# An antibody Fv against a bacterial virulence factor domain-containing protein

Target sequence: MSEYQIMRWREIPSMVIARKGETTIKVMLESRFQEAIDEAAMRLGAIDADAYTSGWNRDPWVEADDSPDVLASRITQELEEDLSVEKLEALLNNIGEK

Starting Fv: VH: EVQLQQSGAELVKAGASVKLSCPASGLTFIIQVSHWVKQRPEQGLEWIGRIYVGYGDTKFDPKFQGKATITADTSSNTAYLQLSSLTSEDTAVYYCARRLIPFIAYWGQGTTLTVSS VL: DIQMTQSSSSFSVSLGDRVTITCKATEDVRNWLAWYQQKPGSAPRLLISGASNLVTGVPSRFSGSGSGKDYTLSITSLQTEDVATYYCQQHNIRSTTFGGGTKLEIK

The two are predicted to dock like this:
């Protein structure tokens, strides 16, 4: 079985990591996701090294049948489709509410 | 500890090309943007361009389009700057730099390039 | 295409002075601005991020302020080790631009 996890800064995804045995594949999302992370960090004032680093997190591993390269590409595409420009802007507008 | 250990000084003839390297160590597996900056003797800092490591997307200051090429090797965590058709105007110190935060935070020691006629 | 202008290329200063260095952008940079210190023979050092955030390990006599197009770096009670060249820089993921630098020189 392959498995994957999503790396995020706060709620914003950045990279998909997929693995099987000793094979590990990492696929980065489009640059607009890093742009959103940068904007989020600026809005939260999380722009010193300690504050920024604490924003990174990893989802739990999820099992799947595909090979790691197919799995990483598929999950990346799903994330990019689900998180449109409009949805990322909505996410940014709500960041810091708590 | 993050370290950017740039390749050693270069003396190269006008008209040739050069490729400078900047291996990084101490970086986590977080996505990185690698920058290159030029500084001629007793002059200011000039941004050359950057590469979005892993994704491979590059961007250059218009002044360096056609002069500079930026690449990266994710397996060795190394960024490269290639300069073509060298002239005396290319004699400078070249810095590689990386961001961890939305700002450049880590700088290499610089590589001195001297272009001879 | 954002340009960054530091109005003075050099200042003559005395130890203990309050020094203010200015940086002006051609467009609103929304506090996406950093300040760097560079000493001869060394790489630049990040002092201030996000216009006003003092980087850990940088002495508290340094501070940054400003908004929109106009930003300042202030040094209170200038020390010998503060004699250097200071650059502002606007940042975004698409491009970045440095100011021309301001060199501090002892009178």
């Amino acid at each position: 079985m392959s498995e994957y996890q999503i790396m995020r800064w706060r709620e914003i995804p950045s990279m998909v990591i997929a693995r099987k045995g000793e094979t590990t594949i990492k696929v980065m999302l489009e640059s607009r996701f890093q742009e959103a992370i940068d904007e989020a960090a600026m809005r939260l004032g999380a722009i010193d090294a300690d504050a920024y680093t604490s924003g990174w997190n990893r989802d739990p591993w999820v099992e799947a049948d595909d090979s790691p390269d197919v799995l990483a590409s598929r999950i990346t595409q799903e994330l990019e489709e689900d998180l449109s420009v409009e949805k990322l802007e909505a996410l940014l507008n709500n960041i810091g509410e708590k | 500890e993050v370290q950017l250990q740039q390749s050693g000084a270069e003396l190269v003839k006008a008209g040739a090309s050069v490729k400078l390297s900047c291996p990084a160590s101490g970086l986590t597996f977080i996505i990185q943007v690698s920058h290159w900056v030029k500084q001629r003797p007793e002059q200011g800092l000039e941004w050359i361009g950057r590469i979005y490591v892993g994704y491979g997307d590059t961007k250059f200051d218009p002044k360096f389009q056609g002069k500079a090429t930026i690449t990266a090797d994710t397996s060795s965590n190394t960024a490269y700057l290639q300069l073509s058709s060298l002239t005396s105007e290319d004699t400078a110190v070249y810095y590689c730099a990386r961001r961890l935060i939305p700002f450049i935070a880590y700088w290499g020691q610089g590589t001195t390039l001297t272009v001879s006629s | 295409d954002i340009q960054m202008t530091q109005s003075s290329s050099s200042f003559s200063v005395s130890l203990g002075d309050r020094v203010t260095i200015t940086c002006k952008a051609t467009e609103d940079v929304r506090n996406w601005l950093a300040w760097y210190q560079q000493k001869p023979g060394s790489a630049p050092r990040l002092l201030i991020s996000g216009a006003s955030n003092l980087v850990t390990g940088v002495p508290s006599r340094f501070s940054g302020s400003g908004s929109g197009k106009d930003y300042t770096l202030s040094i209170t009670s200038l020390q010998t080790e503060d004699v250097a060249t200071y650059y502002c820089q606007q940042h975004n993921i698409r491009s970045t631009t440095f100011g021309g630098g301001t060199k501090l020189e002892i009178k």

The site on this virulence factor domain-containing protein has two parts. Strands present M7, M15, M28 and W56, a largely hydrophobic surface, along with K26. Helices carry Q34, the acidic E35, D38 and E39, and the less polar A41, M42, A49 and Y52, with I47 and D48 in a loop.

Binder residues are marked VH or VL, and unmarked residues belong to the target. Numbering is sequential along each chain and follows no antibody scheme. All structures and binding effects here are computed rather than measured, and they may be mistaken. Each variant is compared with the parent sequence, the best design so far.

## CDR-H2 and the strands

VH Y55F gives a better predicted binder. The tyrosine only grazes M28, whereas the phenylalanine lies against M15, K26 and M28. Removing the hydroxyl probably lets the ring settle among the methionines and the aliphatic stem of the lysine. Elsewhere, VH F29 gains contact with A49, VH I31 with M15 and VH I101 with D38. This variant becomes the parent sequence.

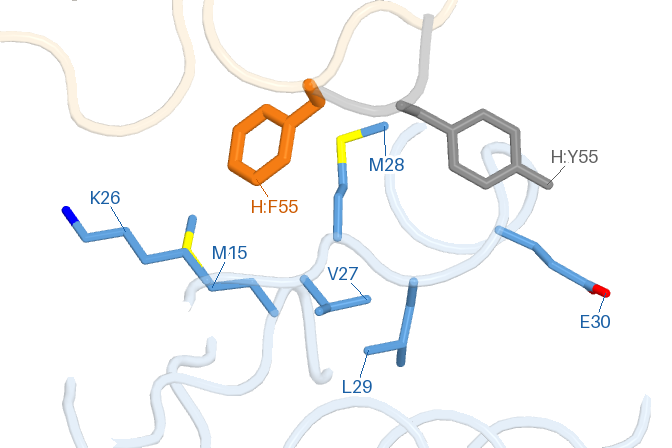
VH Y55F, with the old side chain in gray, the new one in orange, and target residues including M15, K26 and M28 in blue. The close-ups each come from a single predicted structure, whose polar contacts are dashed; a bond that most other predictions lack is treated as absent in the text.

## Isoleucines in CDR-H3 and CDR-H1

VH I101A is about level by the score and is not kept. The isoleucine touches D38, A41 and target Y52. Alanine still reaches that tyrosine and picks up I47, which may offset its lost contacts, although VH I31 also leaves M15.

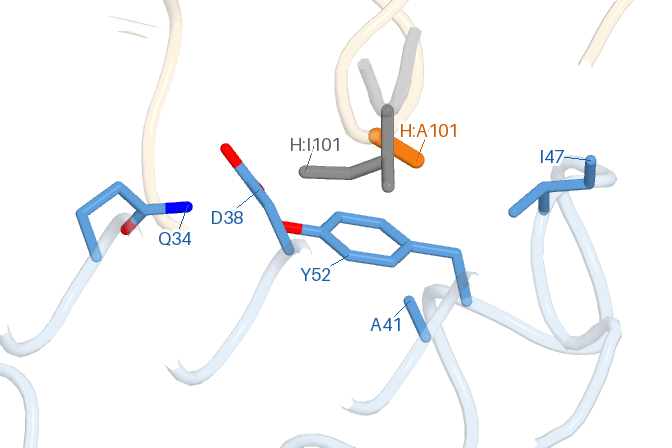
VH I101A beside target D38, A41, I47 and Y52.

VH I31Y is a far poorer predicted binder. The isoleucine rests on M15 and W56, but the tyrosine finds no stable contact and the Fv shifts. VH F55 leaves M15 and VH Y52 leaves M28, while they gain E30 and S31 respectively. The large ring probably does not fit here, and isoleucine stays.

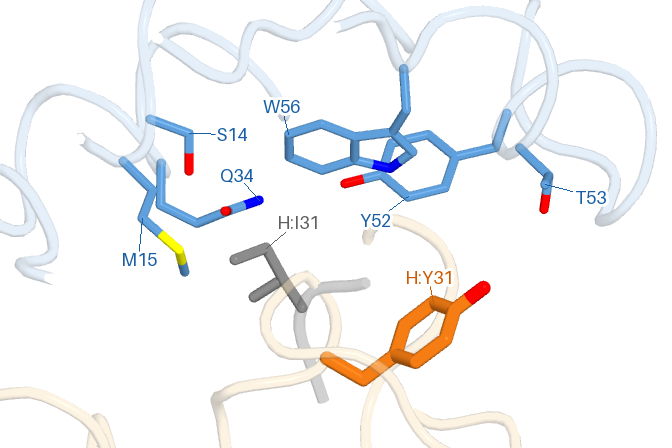
VH I31Y near target M15 and W56.

## The helices and the adjoining loop

With VL R30Y, the design is far inferior by the score. This CDR-L1 arginine forms a salt bridge with E39, and with tyrosine the Fv cannot be placed reliably on the target. Loss of the charge pair is the likely cause, and the arginine is retained.

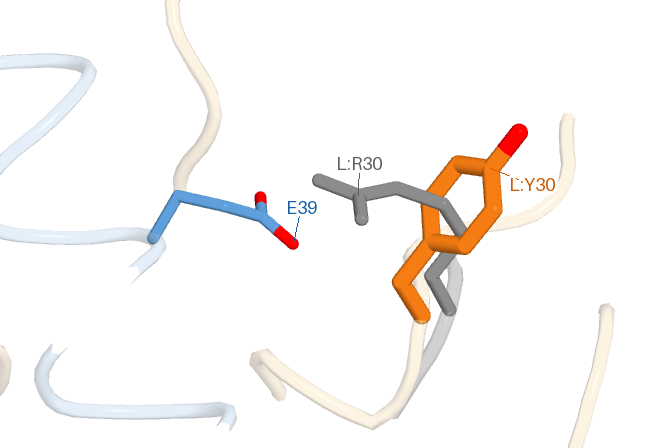
VL R30Y, overlaid on the parent's pose, with target E39.

VH L100V makes a poorer predicted binder and is dropped. Leucine in CDR-H3 covers D48 and A49, while valine, apparently too short, merely brushes target Y52. VH P102 gains I47 and target Y52, but VH I101 loses D38.

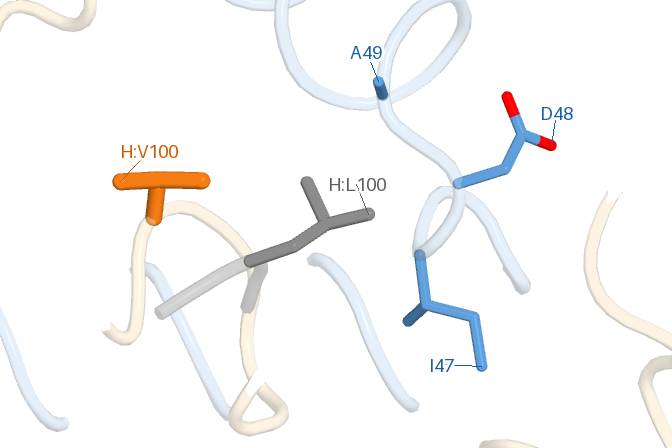
VH L100V beside target I47, D48 and A49.

VL N31F leaves predicted binding about unchanged and is not adopted. Both side chains only skim M42, so the ring seems to have little surface to bury. The variant also places VL R30 near the similarly charged R43.

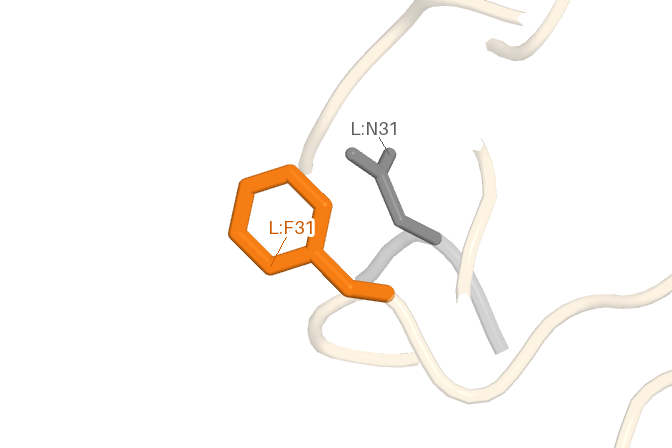
VL N31F, with no target residue near enough to be drawn.

VH R99G yields a far poorer predicted binder. The arginine pairs with D38, and the glycine variant has no dependable modelled pose. Glycine removes the charge and may also loosen CDR-H3, so either effect could contribute. The parent sequence stands.

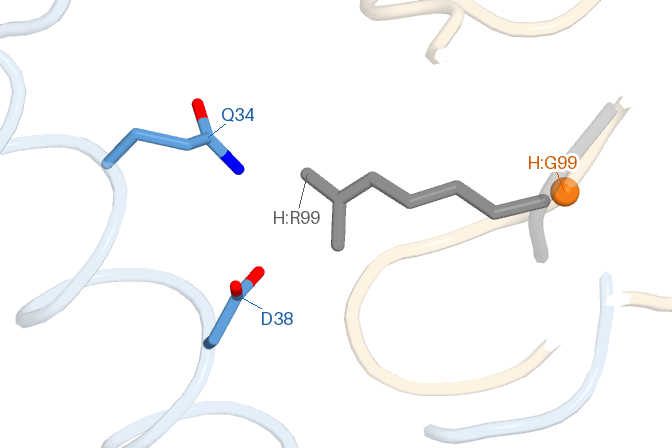
VH R99G, overlaid on the parent's pose, with target Q34 and D38.

## CDR-H2 between strand and helix

By the score, VH Y52V is inferior. The binder's tyrosine spans M28 on a strand and Q34 on a helix, whereas valine reaches only M28.

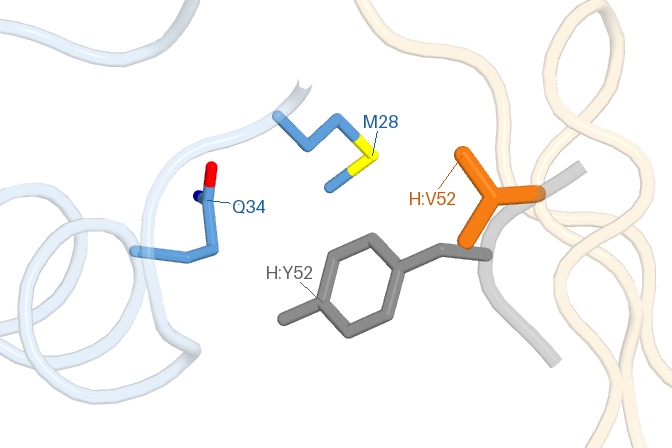
VH Y52V with target M28 and Q34.

VH Y52T is also a poorer predicted binder. Threonine likewise holds M28 and loses Q34. Since nonpolar and polar side chains of similar size fare alike, reach probably matters more than polarity. Neither replacement is kept.

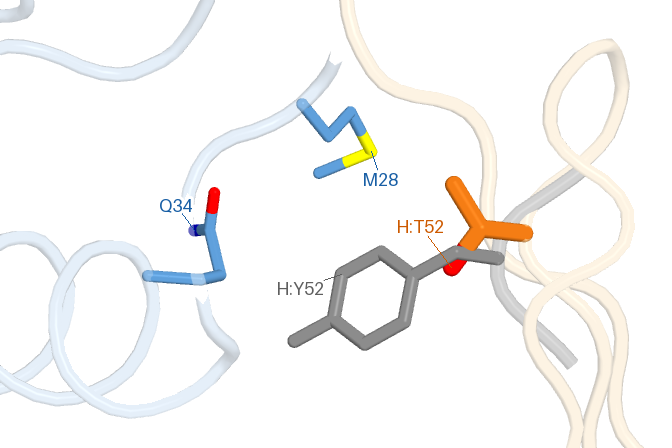
VH Y52T with target M28 and Q34.

## CDR-H1, CDR-L2 and the charge pairs

VH I30L + VH Y52I + VL G50M is far inferior by the score and is discarded. VH L30 keeps the isoleucine's contacts with M7 and W56. VH I52 holds M28 but loses Q34, and VL M50 presses on M42, which the glycine hardly reaches. Losing Q34 echoes the previous two variants, but the size of the drop cannot be assigned to one replacement.

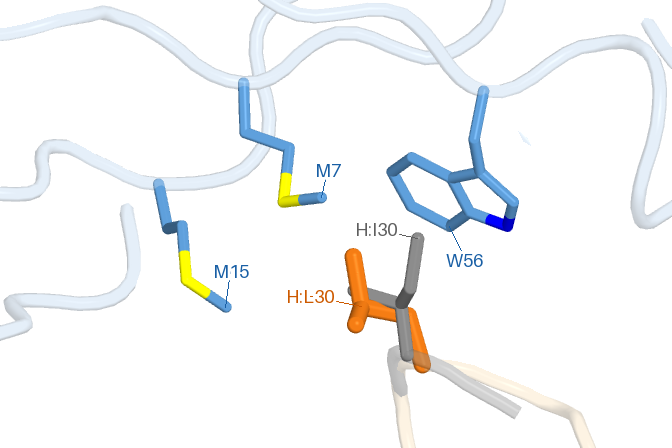
VH I30L beside target M7, M15 and W56.

VH I30Y is a comparable predicted binder, so the parent sequence is unchanged. Tyrosine meets M7 and W56 just as isoleucine does. This position appears to have room for a ring, unlike its neighbor VH 31, but gains nothing from it.

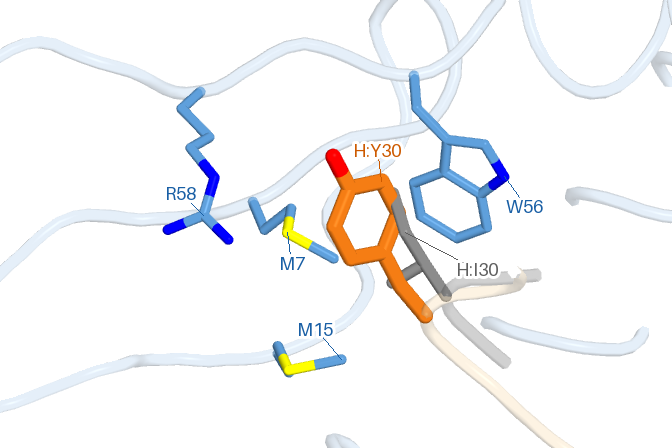
VH I30Y among target M7, M15, W56 and R58.

VH R99A + VL R30G + VL S49D produces a far poorer predicted binder and is set aside. The arginines that pair with D38 and E39 are both gone, and an acid replaces a framework serine that lightly touches I47. No reliable pose emerges. This agrees with the single arginine replacements, though the aspartate's own effect is unknown.

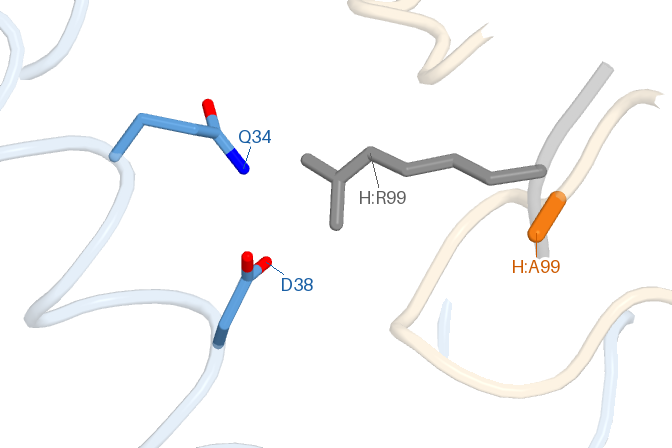
VH R99A with target Q34 and D38.

VH I30P is superior by the score and enters the parent sequence. Proline touches the same M7 and W56, so its own contacts do not explain the gain. Nearby, VH I31 adds M28 and VH F29 gives up A49. Proline's restricted backbone may favor a loop shape that suits the strands, which tyrosine would not impose.

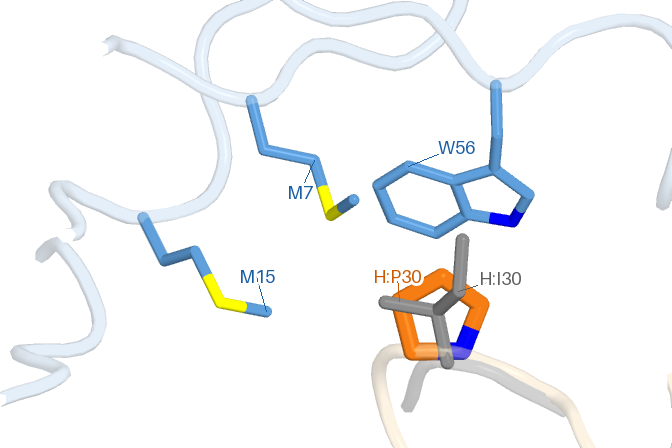
VH I30P beside target M7, M15 and W56.

## The surface around A41 and I47

VH I101F is a poorer predicted binder and is not kept. Phenylalanine contacts D38, A41 and target Y52, as isoleucine does, but neighboring VH L100 loses its contact with that tyrosine. The ring may crowd a space that accepts smaller side chains.

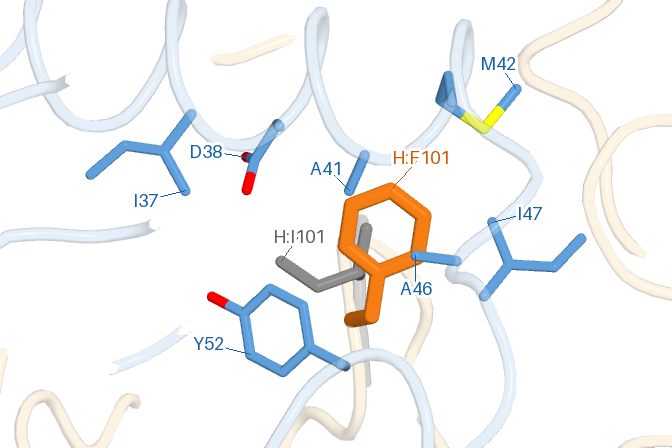
VH I101F among target D38, A41, I47 and Y52.

VL N53F makes little difference by the score and is not carried forward. Asparagine and phenylalanine both lie against I47, and the more hydrophobic side chain finds no additional partner.

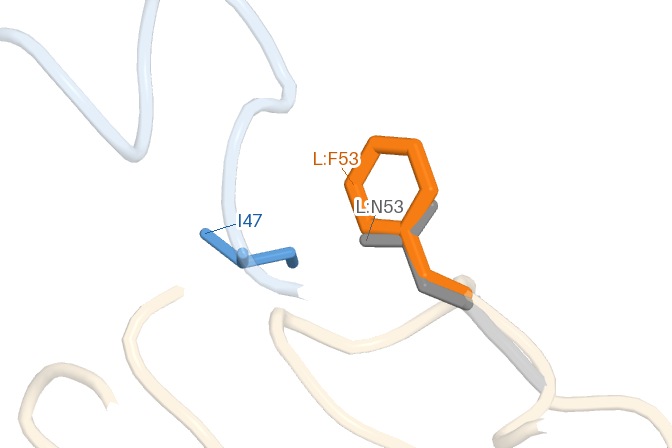
VL N53F beside target I47.

## Across the VH loops

VH F29L + VH G54D + VH I101L is about equal to the parent sequence as a predicted binder. VH L29 keeps the phenylalanine's contact with target Y52. VH D54 forms a salt bridge with K26, where glycine has no lasting contact. VH L101 retains A41 and target Y52 but exchanges D38 for I47. Meanwhile VH Y52 loses Q34 and VH P102 loses M42, so gains and losses may cancel. The set is not adopted.

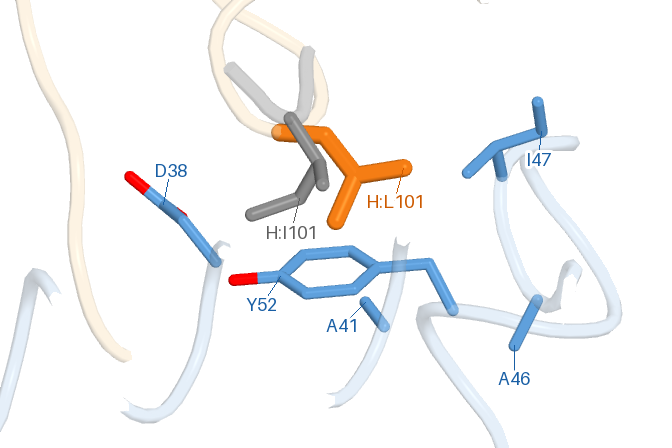
VH I101L with target D38, A41, I47 and Y52.

VH F29L + VH I101L + VH P102R also comes out level by the score and is not kept. VH L29 adds T53 and VH L101 adds I47 to the old contacts. At VH 102, proline touches D38 and M42, whereas arginine forms a salt bridge with D38. However, VH R99 loses its own bridge, so one charge pair seems simply to replace another. VH I31 also loses M28, and VH Y52 loses Q34.

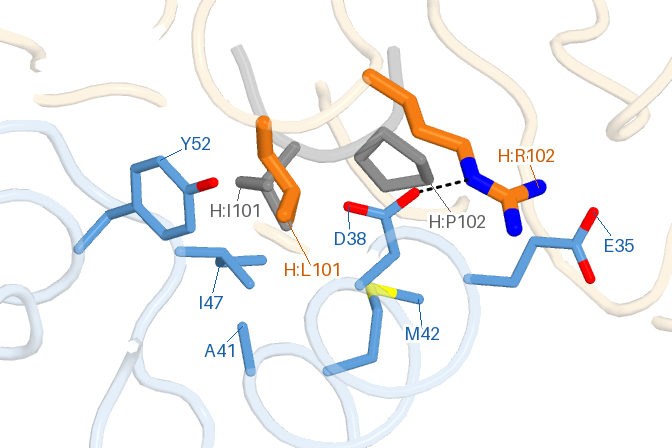
VH I101L + VH P102R near target D38, A41, M42, I47 and Y52.

VH T28D + VH G54D + VH I101L gives a better predicted binder, and all three replacements are kept. Neither threonine nor aspartate at VH 28 makes a stable target contact. VH D54 again pairs with K26, VH L101 again trades D38 for I47, and VH P102 loses M42. Unlike the earlier variant containing VH G54D, this one retains VH F29 and the contact between VH Y52 and Q34. That may let the new salt bridge count, but no replacement here is tested alone.

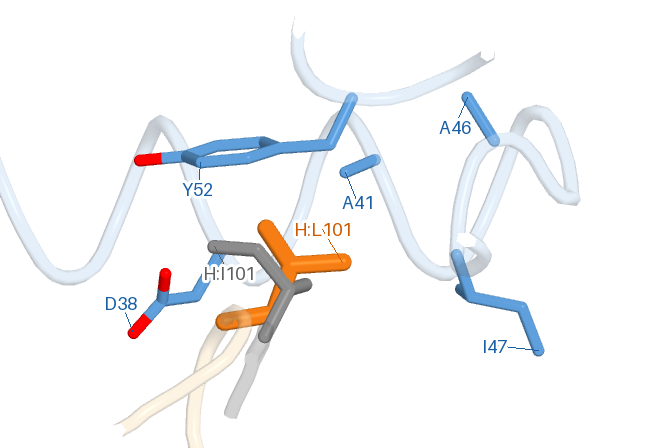
VH I101L beside target A41, I47 and Y52.

## The interface as a whole

The best design carries VH T28D + I30P + G54D + Y55F + I101L, with VL unchanged, and is a far better predicted binder than the starting Fv.

Final Fv: VH: EVQLQQSGAELVKAGASVKLSCPASGLDFPIQVSHWVKQRPEQGLEWIGRIYVDFGDTKFDPKFQGKATITADTSSNTAYLQLSSLTSEDTAVYYCARRLLPFIAYWGQGTTLTVSS VL: DIQMTQSSSSFSVSLGDRVTITCKATEDVRNWLAWYQQKPGSAPRLLISGASNLVTGVPSRFSGSGSGKDYTLSITSLQTEDVATYYCQQHNIRSTTFGGGTKLEIK

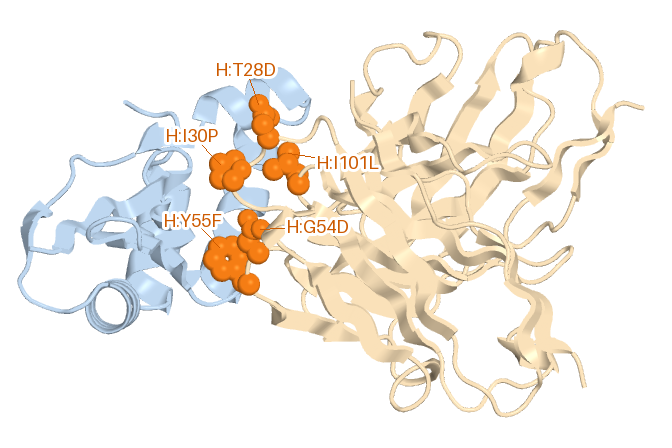
The whole final complex, with the target in pale blue, the binder in pale orange, and side chains that differ from the start as orange spheres.

On the acidic helix, the predictions favor arginine at VH 99 for D38 and at VL 30 for E39. VL W32, VL I93, VH P102 and VH F103 add packing along this helix, although none is varied alone. Near A41, I47 and target Y52, aliphatic side chains are favored, with the reach of leucine at VH 100 and more freedom in size at VH 101.

On the strands, the predictions favor phenylalanine at VH 55, isoleucine at VH 31 and proline at VH 30, with tyrosine at VH 52 spanning M28 and Q34. Aspartate at VH 54 complements K26, though its support comes only from a combination.

The changes to avoid, by these predictions, are removing either arginine, shortening VH 52 or VH 100, and placing an aromatic ring at VH 31 or VH 101.